# Reading a nanobody interface, one substitution at a time

A phenylalanine juts from a helix of our target, subunit IIA of a PTS lactose/cellobiose transporter from Bacillota. Around its ring lie leucines, serines, a methionine, a histidine and several charged residues. Which nanobody side chains suit such a mixed surface?

Target sequence: MNNLELSSFKIISSVGMAKSSYIEAMNAAEKGNFDLADEKIKEGEKFFSEGHEAHSGLIQQESSGDDIKLSLLLMHAEDQLMSAETIKIMAKEVIKLNNRIQNL

Starting nanobody: QLQLVESGGGLVQAGGSLRLSCTASGSLSAMGWFRQGPGKEREFVAYIDWSGSFTYYADSVKGRFTISRDNAKNTLYLQMNSLKSEDTAVYYCAASGKIRGRNDIVWGKGTRVTVSS

Here is the predicted structure of the unmutated complex.
């Protein structure tokens, strides 16, 4: 498997799963289930790491002398990686705030 | 576990049209179509994001193929117009899903498209 689009699709797929987990974490915290919220953050970080693994495979391919051409699908995959990091940061803040509200 | 089932393949003359469908057993994520011609590696055809607002096509099918989705029916479509003999392949639907606790690409069984001259 050495197709750029397939690799880009794998990155997008893993990052999408991470973003979904982070959203579920926020929903769990809104309902006061902070154990589930923490579990979903960890799940999201696992999926994010899987996306980084797929991205590292592309880097290793280029280091082995195979050219990697730029494509809009790869650029979309890269922007989804950044989007997931942002959502994780916000999810952690939402959890923190909901925890403080519940303890008032 | 997510399962994908393609349909709509068949024999068609060059210049003709076919519409492929892919029905998922659960909620859809980002999805795509791939194809594998005789003696060739599986190649990318089209991608659509979960919202349907971003699409991307391989150069060989741009302007002839259209990917779409109906999230209420958990269904992905590929409208193929102006078919060429080079489009002869098994077409596979792909989506993200968990395999053995890791995210991986879930593939359908494929649907065969044969374009005759």
């Amino acid at each position: 498997m050495n197709n750029l689009e397939l690799s880009s699709f794998k990155i997008i797929s893993s990052v999408g799963m991470a973003k979904s987990s982070y959203i579920e974490a926020m929903n769990a915290a809104e309902k006061g289930n902070f154990d589930l919220a923490d579990e979903k953050i960890k799940e999201g970080e696992k999926f994010f790491s899987e996306g980084h693994e797929a991205h590292s495979g592309l880097i290793q391919q280029e280091s082995s002398g195979d050219d990697i051409k730029l494509s809009l699908l790869l650029m979309h995959a890269e922007d989804q990686l950044m989007s997931a990091e942002t959502i994780k940061i916000m999810a952690k803040e939402v959890i923190k705030l909901n925890n403080r509200i519940q303890n008032l | 576990q997510l399962q994908l089932v393609e349909s709509g393949g068949g024999l068609v003359q060059a210049g003709g049209s076919l519409r492929l469908s892919c029905t998922a057993s659960g909620s859809l994520s980002a999805m795509g179509w791939f194809r594998q011609g005789p003696g060739k590696e599986r190649e990318f055809v089209a991608y659509i994001d979960w919202s349907g607002s971003f699409t991307y096509y391989a150069d060989s099918v741009k302007g002839r193929f259209t990917i779409s989705r109906d999230n209420a029916k958990n269904t992905l479509y590929l409208q193929m117009n102006s078919l060429k003999s080079e489009d002869t392949a098994v077409y596979y639907c792909a989506a993200s899903g968990k395999i053995r606790g890791r995210n991986d690409i879930v593939w359908g069984k494929g649907t065969r498209v044969t374009v005759s001259s």

Every structure here is predicted, and every binding outcome is inferred from those predictions rather than measured. Numbering runs sequentially along each chain, with no antibody scheme. Each variant is compared with the parent, the best design so far.

## 1. N103D

Q: Binder N103 lies against target S14, M17 and F47, hydrogen-bonding to S14 and, through its backbone, to E50. What happens to binding with N103D?

A: Predicted binding stays level, and the parent stands. Aspartate keeps those contacts but puts a negative charge near target E50, which loses its salt bridge to binder R102, apparently at little net cost.

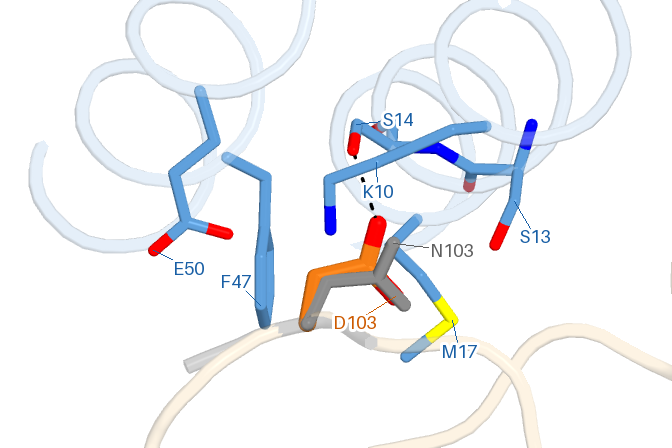
N103D, with the old side chain gray, the new one orange, and target K10, S13, S14, M17, F47 and E50 blue. Here and below, any dashes link polar atoms that lie close in one sampled model; some don't hold up in repeat predictions, and the text doesn't count them.

## 2. F54E

Q: Binder F54 rests on target L73 and H76. Is binding enhanced by F54E?

A: No, it is essentially unaltered in the model. Glutamate only grazes target H76, but binder Y56 now meets that histidine, perhaps compensating.

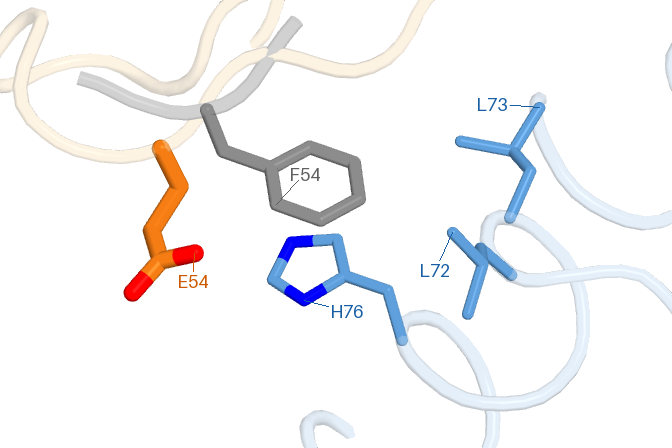
F54E beside target L72, L73 and H76.

## 3. F54Q

Q: F54Q trades the same ring, on target L73 and H76, for a neutral amide. Does this variant outperform the parent?

A: No, they are predicted to bind alike. Glutamine hydrogen-bonds to target H76, which binder Y56 also touches, while binder R102 lets go of target E50. Gains and losses may cancel.

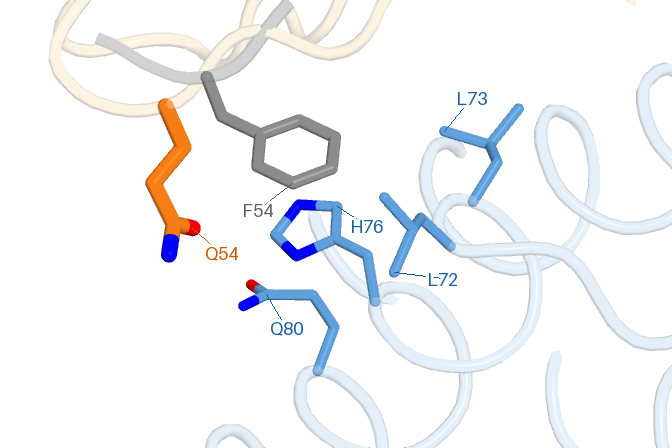
F54Q with target L72, L73, H76 and Q80.

## 4. F54Y

Q: F54Y adds a hydroxyl to the ring that meets target L73 and H76. Does that affect binding?

A: It doesn't appear to in the prediction. Tyrosine touches target H76 but leaves L73, suggesting that this leucine contact is dispensable. The parent keeps F54.

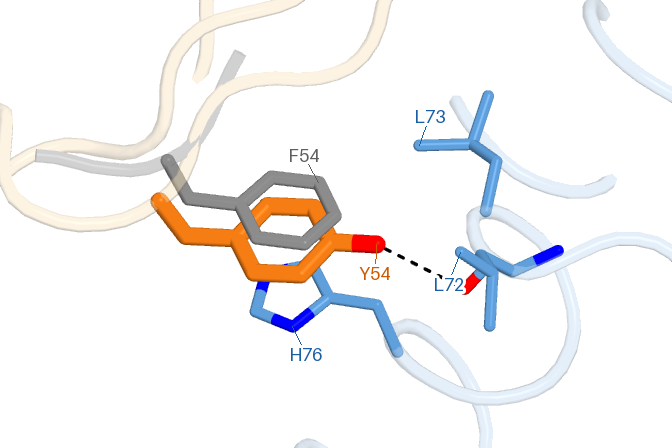
F54Y near target L72, L73 and H76.

## 5. S96P

Q: Binder S96 sits against target S13, near the start of the nanobody's third binding loop. Does S96P push affinity up or down?

A: Neither direction, as computed. Proline restricts the backbone, but here it simply touches the same target serine. The substitution is not carried forward.

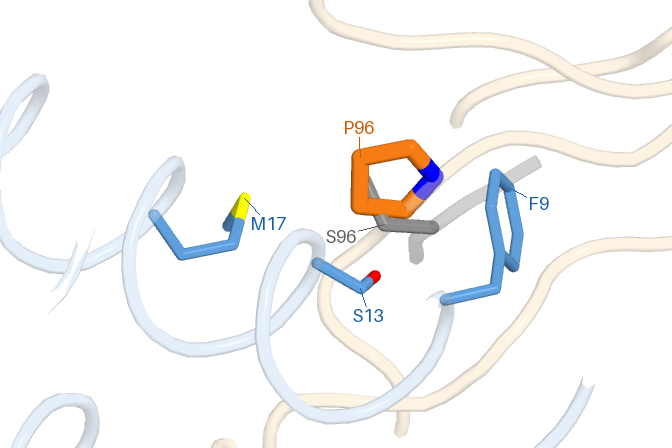
S96P with target F9, S13 and M17.

## 6. N103A

Q: N103A removes the binder amide that hydrogen-bonds to target S14, beside M17 and F47. Will the target be bound less tightly?

A: No, more tightly by prediction, and this variant becomes the parent. Alanine gives up that bond but retains the packing and the backbone bond to target E50. The backbone of binder D104 gains a hydrogen bond to target S13, so a smaller side chain may let the loop settle better.

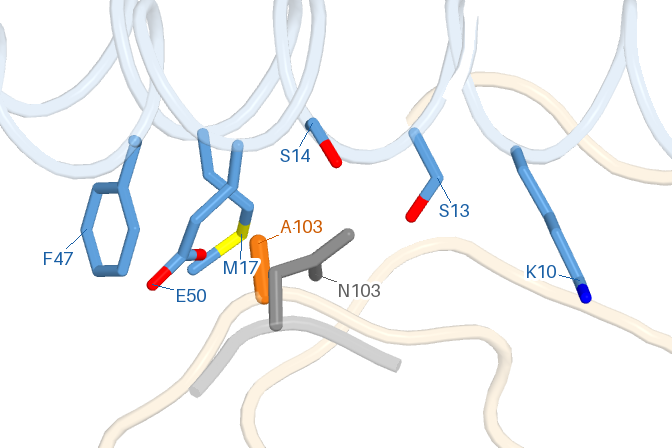
N103A among target K10, S13, S14, M17, F47 and E50.

## 7. Y47R

Q: Binder Y47 nestles among target F9, I12, L73 and H76, and hydrogen-bonds to the histidine. What happens when the binder carries Y47R?

A: Predicted binding deteriorates sharply. The complex cannot be modelled reliably, so there are no new contacts to interpret. A flexible, charged arginine plausibly fits this largely hydrophobic patch poorly.

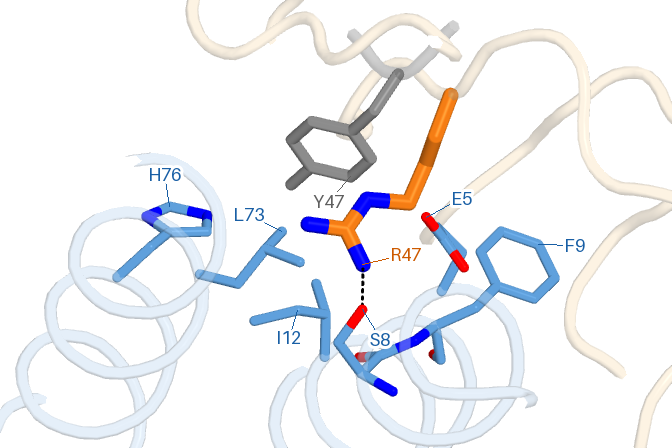
Y47R with target E5, S8, F9, I12, L73 and H76.

## 8. A103Q

Q: Binder A103 touches target S14, M17 and F47, with its backbone bonded to E50. Is binding enhanced by A103Q?

A: No, it is predicted to diminish. Glutamine retains only target M17 and F47, and backbone bonds from binder G101 to target K46 and binder D104 to target S13 vanish. The longer side chain probably displaces the loop, outweighing a new salt bridge between binder K98 and target E43.

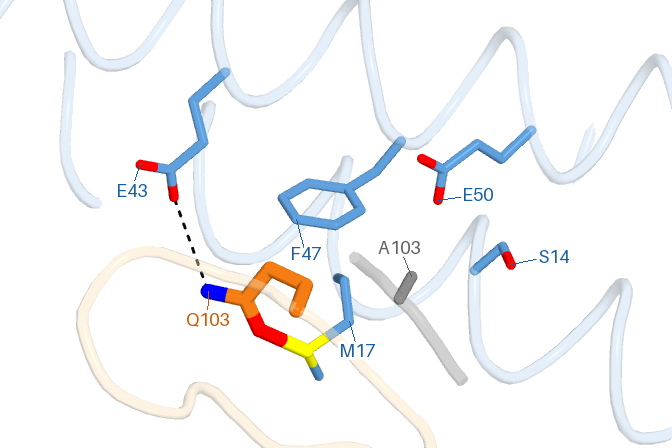
A103Q beside target S14, M17, E43, F47 and E50.

## 9. F54H

Q: In the current parent, binder F54 leans on target L72 and H76. Does the F54H variant outperform it?

A: No, their computed binding is similar. Histidine makes no consistent target contact, while binder Y56 picks up target H76. Position 54 seems to contribute little of its own.

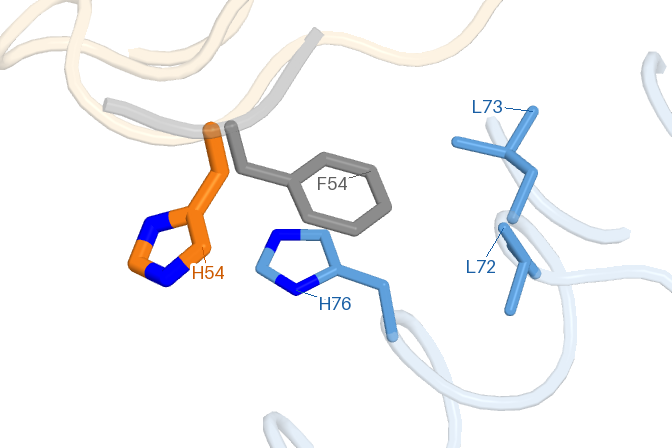
F54H with target L72, L73 and H76.

## 10. A30Y

Q: Binder A30 only brushes target F9 and I12. Does A30Y affect how the target is bound?

A: It seems to: predicted binding improves greatly, and A30Y joins N103A in the parent. Tyrosine stretches across target I12, V15, G16, K19 and Q80, hydrogen-bonding to K19 and Q80. Binder D49 also gains contact with target H76, and binder W50 with target K19 and I23. The ring likely fills vacant space while its hydroxyl anchors the far end.

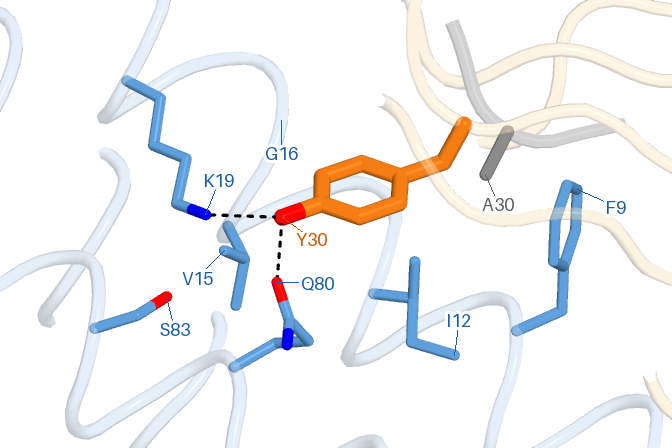
A30Y among target F9, I12, V15, G16, K19, Q80 and S83.

## 11. G97T

Q: Binder G97 makes only glancing contact with target S13 and M17. Does G97T push affinity up or down?

A: Down, and steeply, in the model. Threonine hardly reaches target M17, binder K98 comes near the like-charged target K40, and binder Y30 loses target V15 and its bonds to K19 and Q80. A branched side chain may distort the loop enough to shift the wider interface.

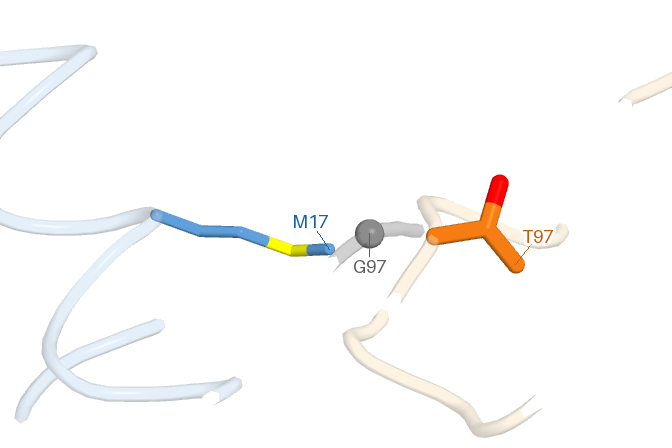
G97T near target M17.

## 12. G101S

Q: Binder G101 hydrogen-bonds through its backbone to target K46. Will the target be bound less tightly after G101S?

A: No, about equally tightly by prediction, so the parent stays. Serine preserves the bond, which requires no particular side chain.

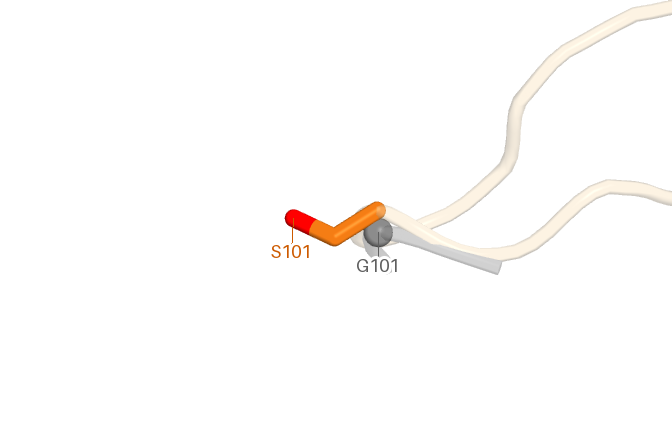
G101S, with no target residue close enough to draw.

## 13. G97L

Q: G97L places a bulky hydrophobic side chain where binder glycine skims target S13 and M17. What happens to binding?

A: It is expected to deteriorate badly, and no trustworthy arrangement of the complex emerges. Taken with threonine, this suggests that position 97 needs glycine's small size or backbone freedom.

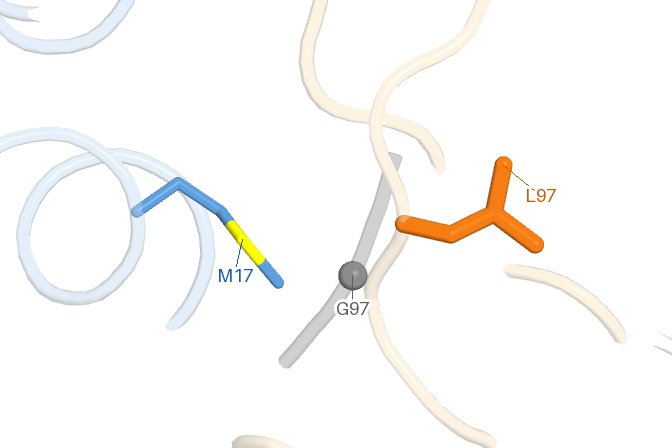
G97L beside target M17.

## 14. Y47I

Q: Binder Y47 contacts target F9, I12, L73 and H76. Is binding enhanced by Y47I, which offers a shorter, purely hydrophobic side chain?

A: No, modelled binding is greatly diminished. Isoleucine keeps target F9 and L73 but misses I12 and H76. Binder Y30 now bonds to target H76, losing V15, G16 and its bond to K19. Hydrophobicity alone seems insufficient without tyrosine's reach, ring or hydroxyl.

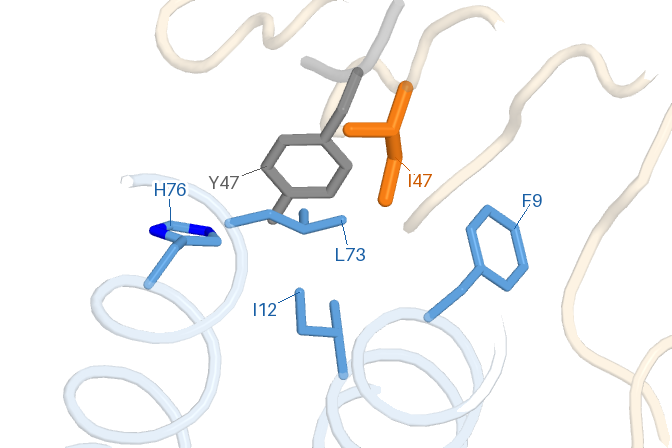
Y47I with target F9, I12, L73 and H76.

## 15. G101R

Q: G101R adds a long, positive side chain where the binder's backbone bonds to target K46. Does this variant outperform the parent?

A: No, they are predicted to perform alike. The backbone bond survives and arginine adds no contact, probably because side chains here point away from the target.

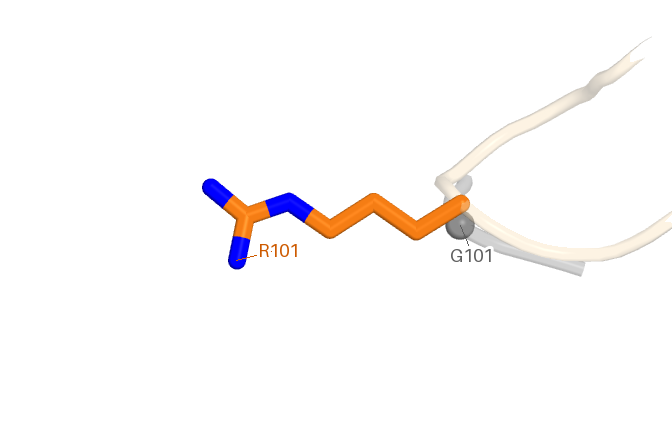
G101R, with no target residue within drawing distance.

## 16. Y30F

Q: Binder Y30 spans target I12, V15 and G16 and hydrogen-bonds to K19 and Q80. Does Y30F, which removes only the hydroxyl, affect binding?

A: It seems to: computed binding weakens severely. Phenylalanine touches just target F9 and I12. Binder W50 loses target K19 and I23, and binder S96 loses its bond to target S13. The hydroxyl apparently holds the ring, and the surrounding interface, in position.

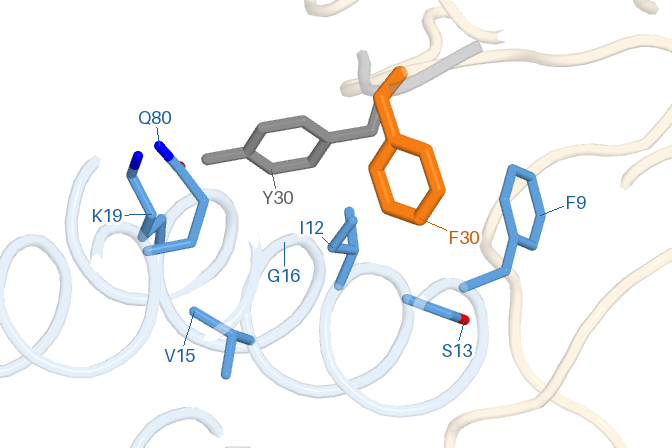
Y30F among target F9, I12, S13, V15, G16, K19 and Q80.

## 17. S96P

Q: With A30Y and N103A present, binder S96 touches target S13 and hydrogen-bonds to its backbone. Does S96P now push affinity up or down?

A: Up, by prediction, and it is kept. Proline gives up the bond but covers target S13, G16 and M17, while binder K98 leaves M17. The same substitution is neutral in variant 5, so the intervening changes may seat the loop where proline can pack more broadly. Neither change can be singled out.

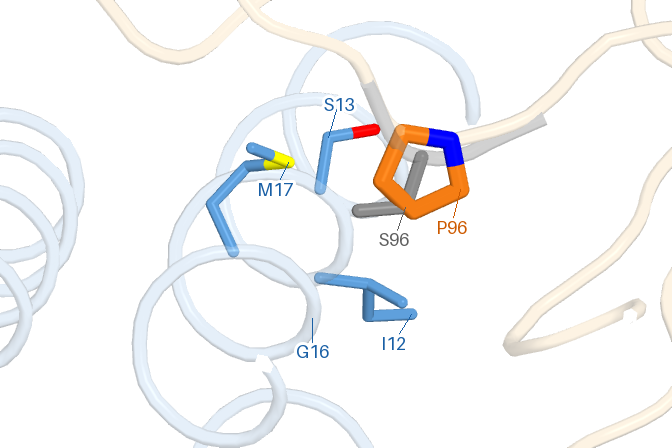
S96P with target I12, S13, G16 and M17.

## What this target wants from a binder

The best design carries A30Y, S96P and N103A, and is predicted to bind far better than the starting nanobody.

Final sequence: QLQLVESGGGLVQAGGSLRLSCTASGSLSYMGWFRQGPGKEREFVAYIDWSGSFTYYADSVKGRFTISRDNAKNTLYLQMNSLKSEDTAVYYCAAPGKIRGRADIVWGKGTRVTVSS

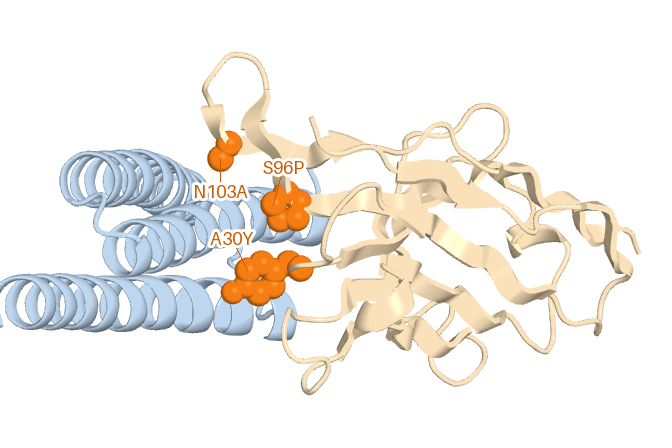
The final complex, with the target pale blue, the binder pale orange and the side chains that differ from the start as orange spheres.

The predictions favor tyrosines at binder positions 30 and 47, each pairing hydrophobic packing with hydrogen bonding. Y47 covers target F9, I12 and L73 and bonds to H76, while Y30 crosses target I12, V15 and G16 to reach K19 and Q80.

In the binder loop facing target S13, M17 and F47, they favor compact residues: alanine at 103, glycine at 97 and, with the other retained substitutions in place, proline at 96. Binder positions 54 and 101 tolerate every replacement tried, without predicted benefit.

The models argue against removing the hydroxyl at 30, putting arginine or isoleucine at 47, lengthening 103 to glutamine, or adding bulk at 97, however little that glycine appears to touch.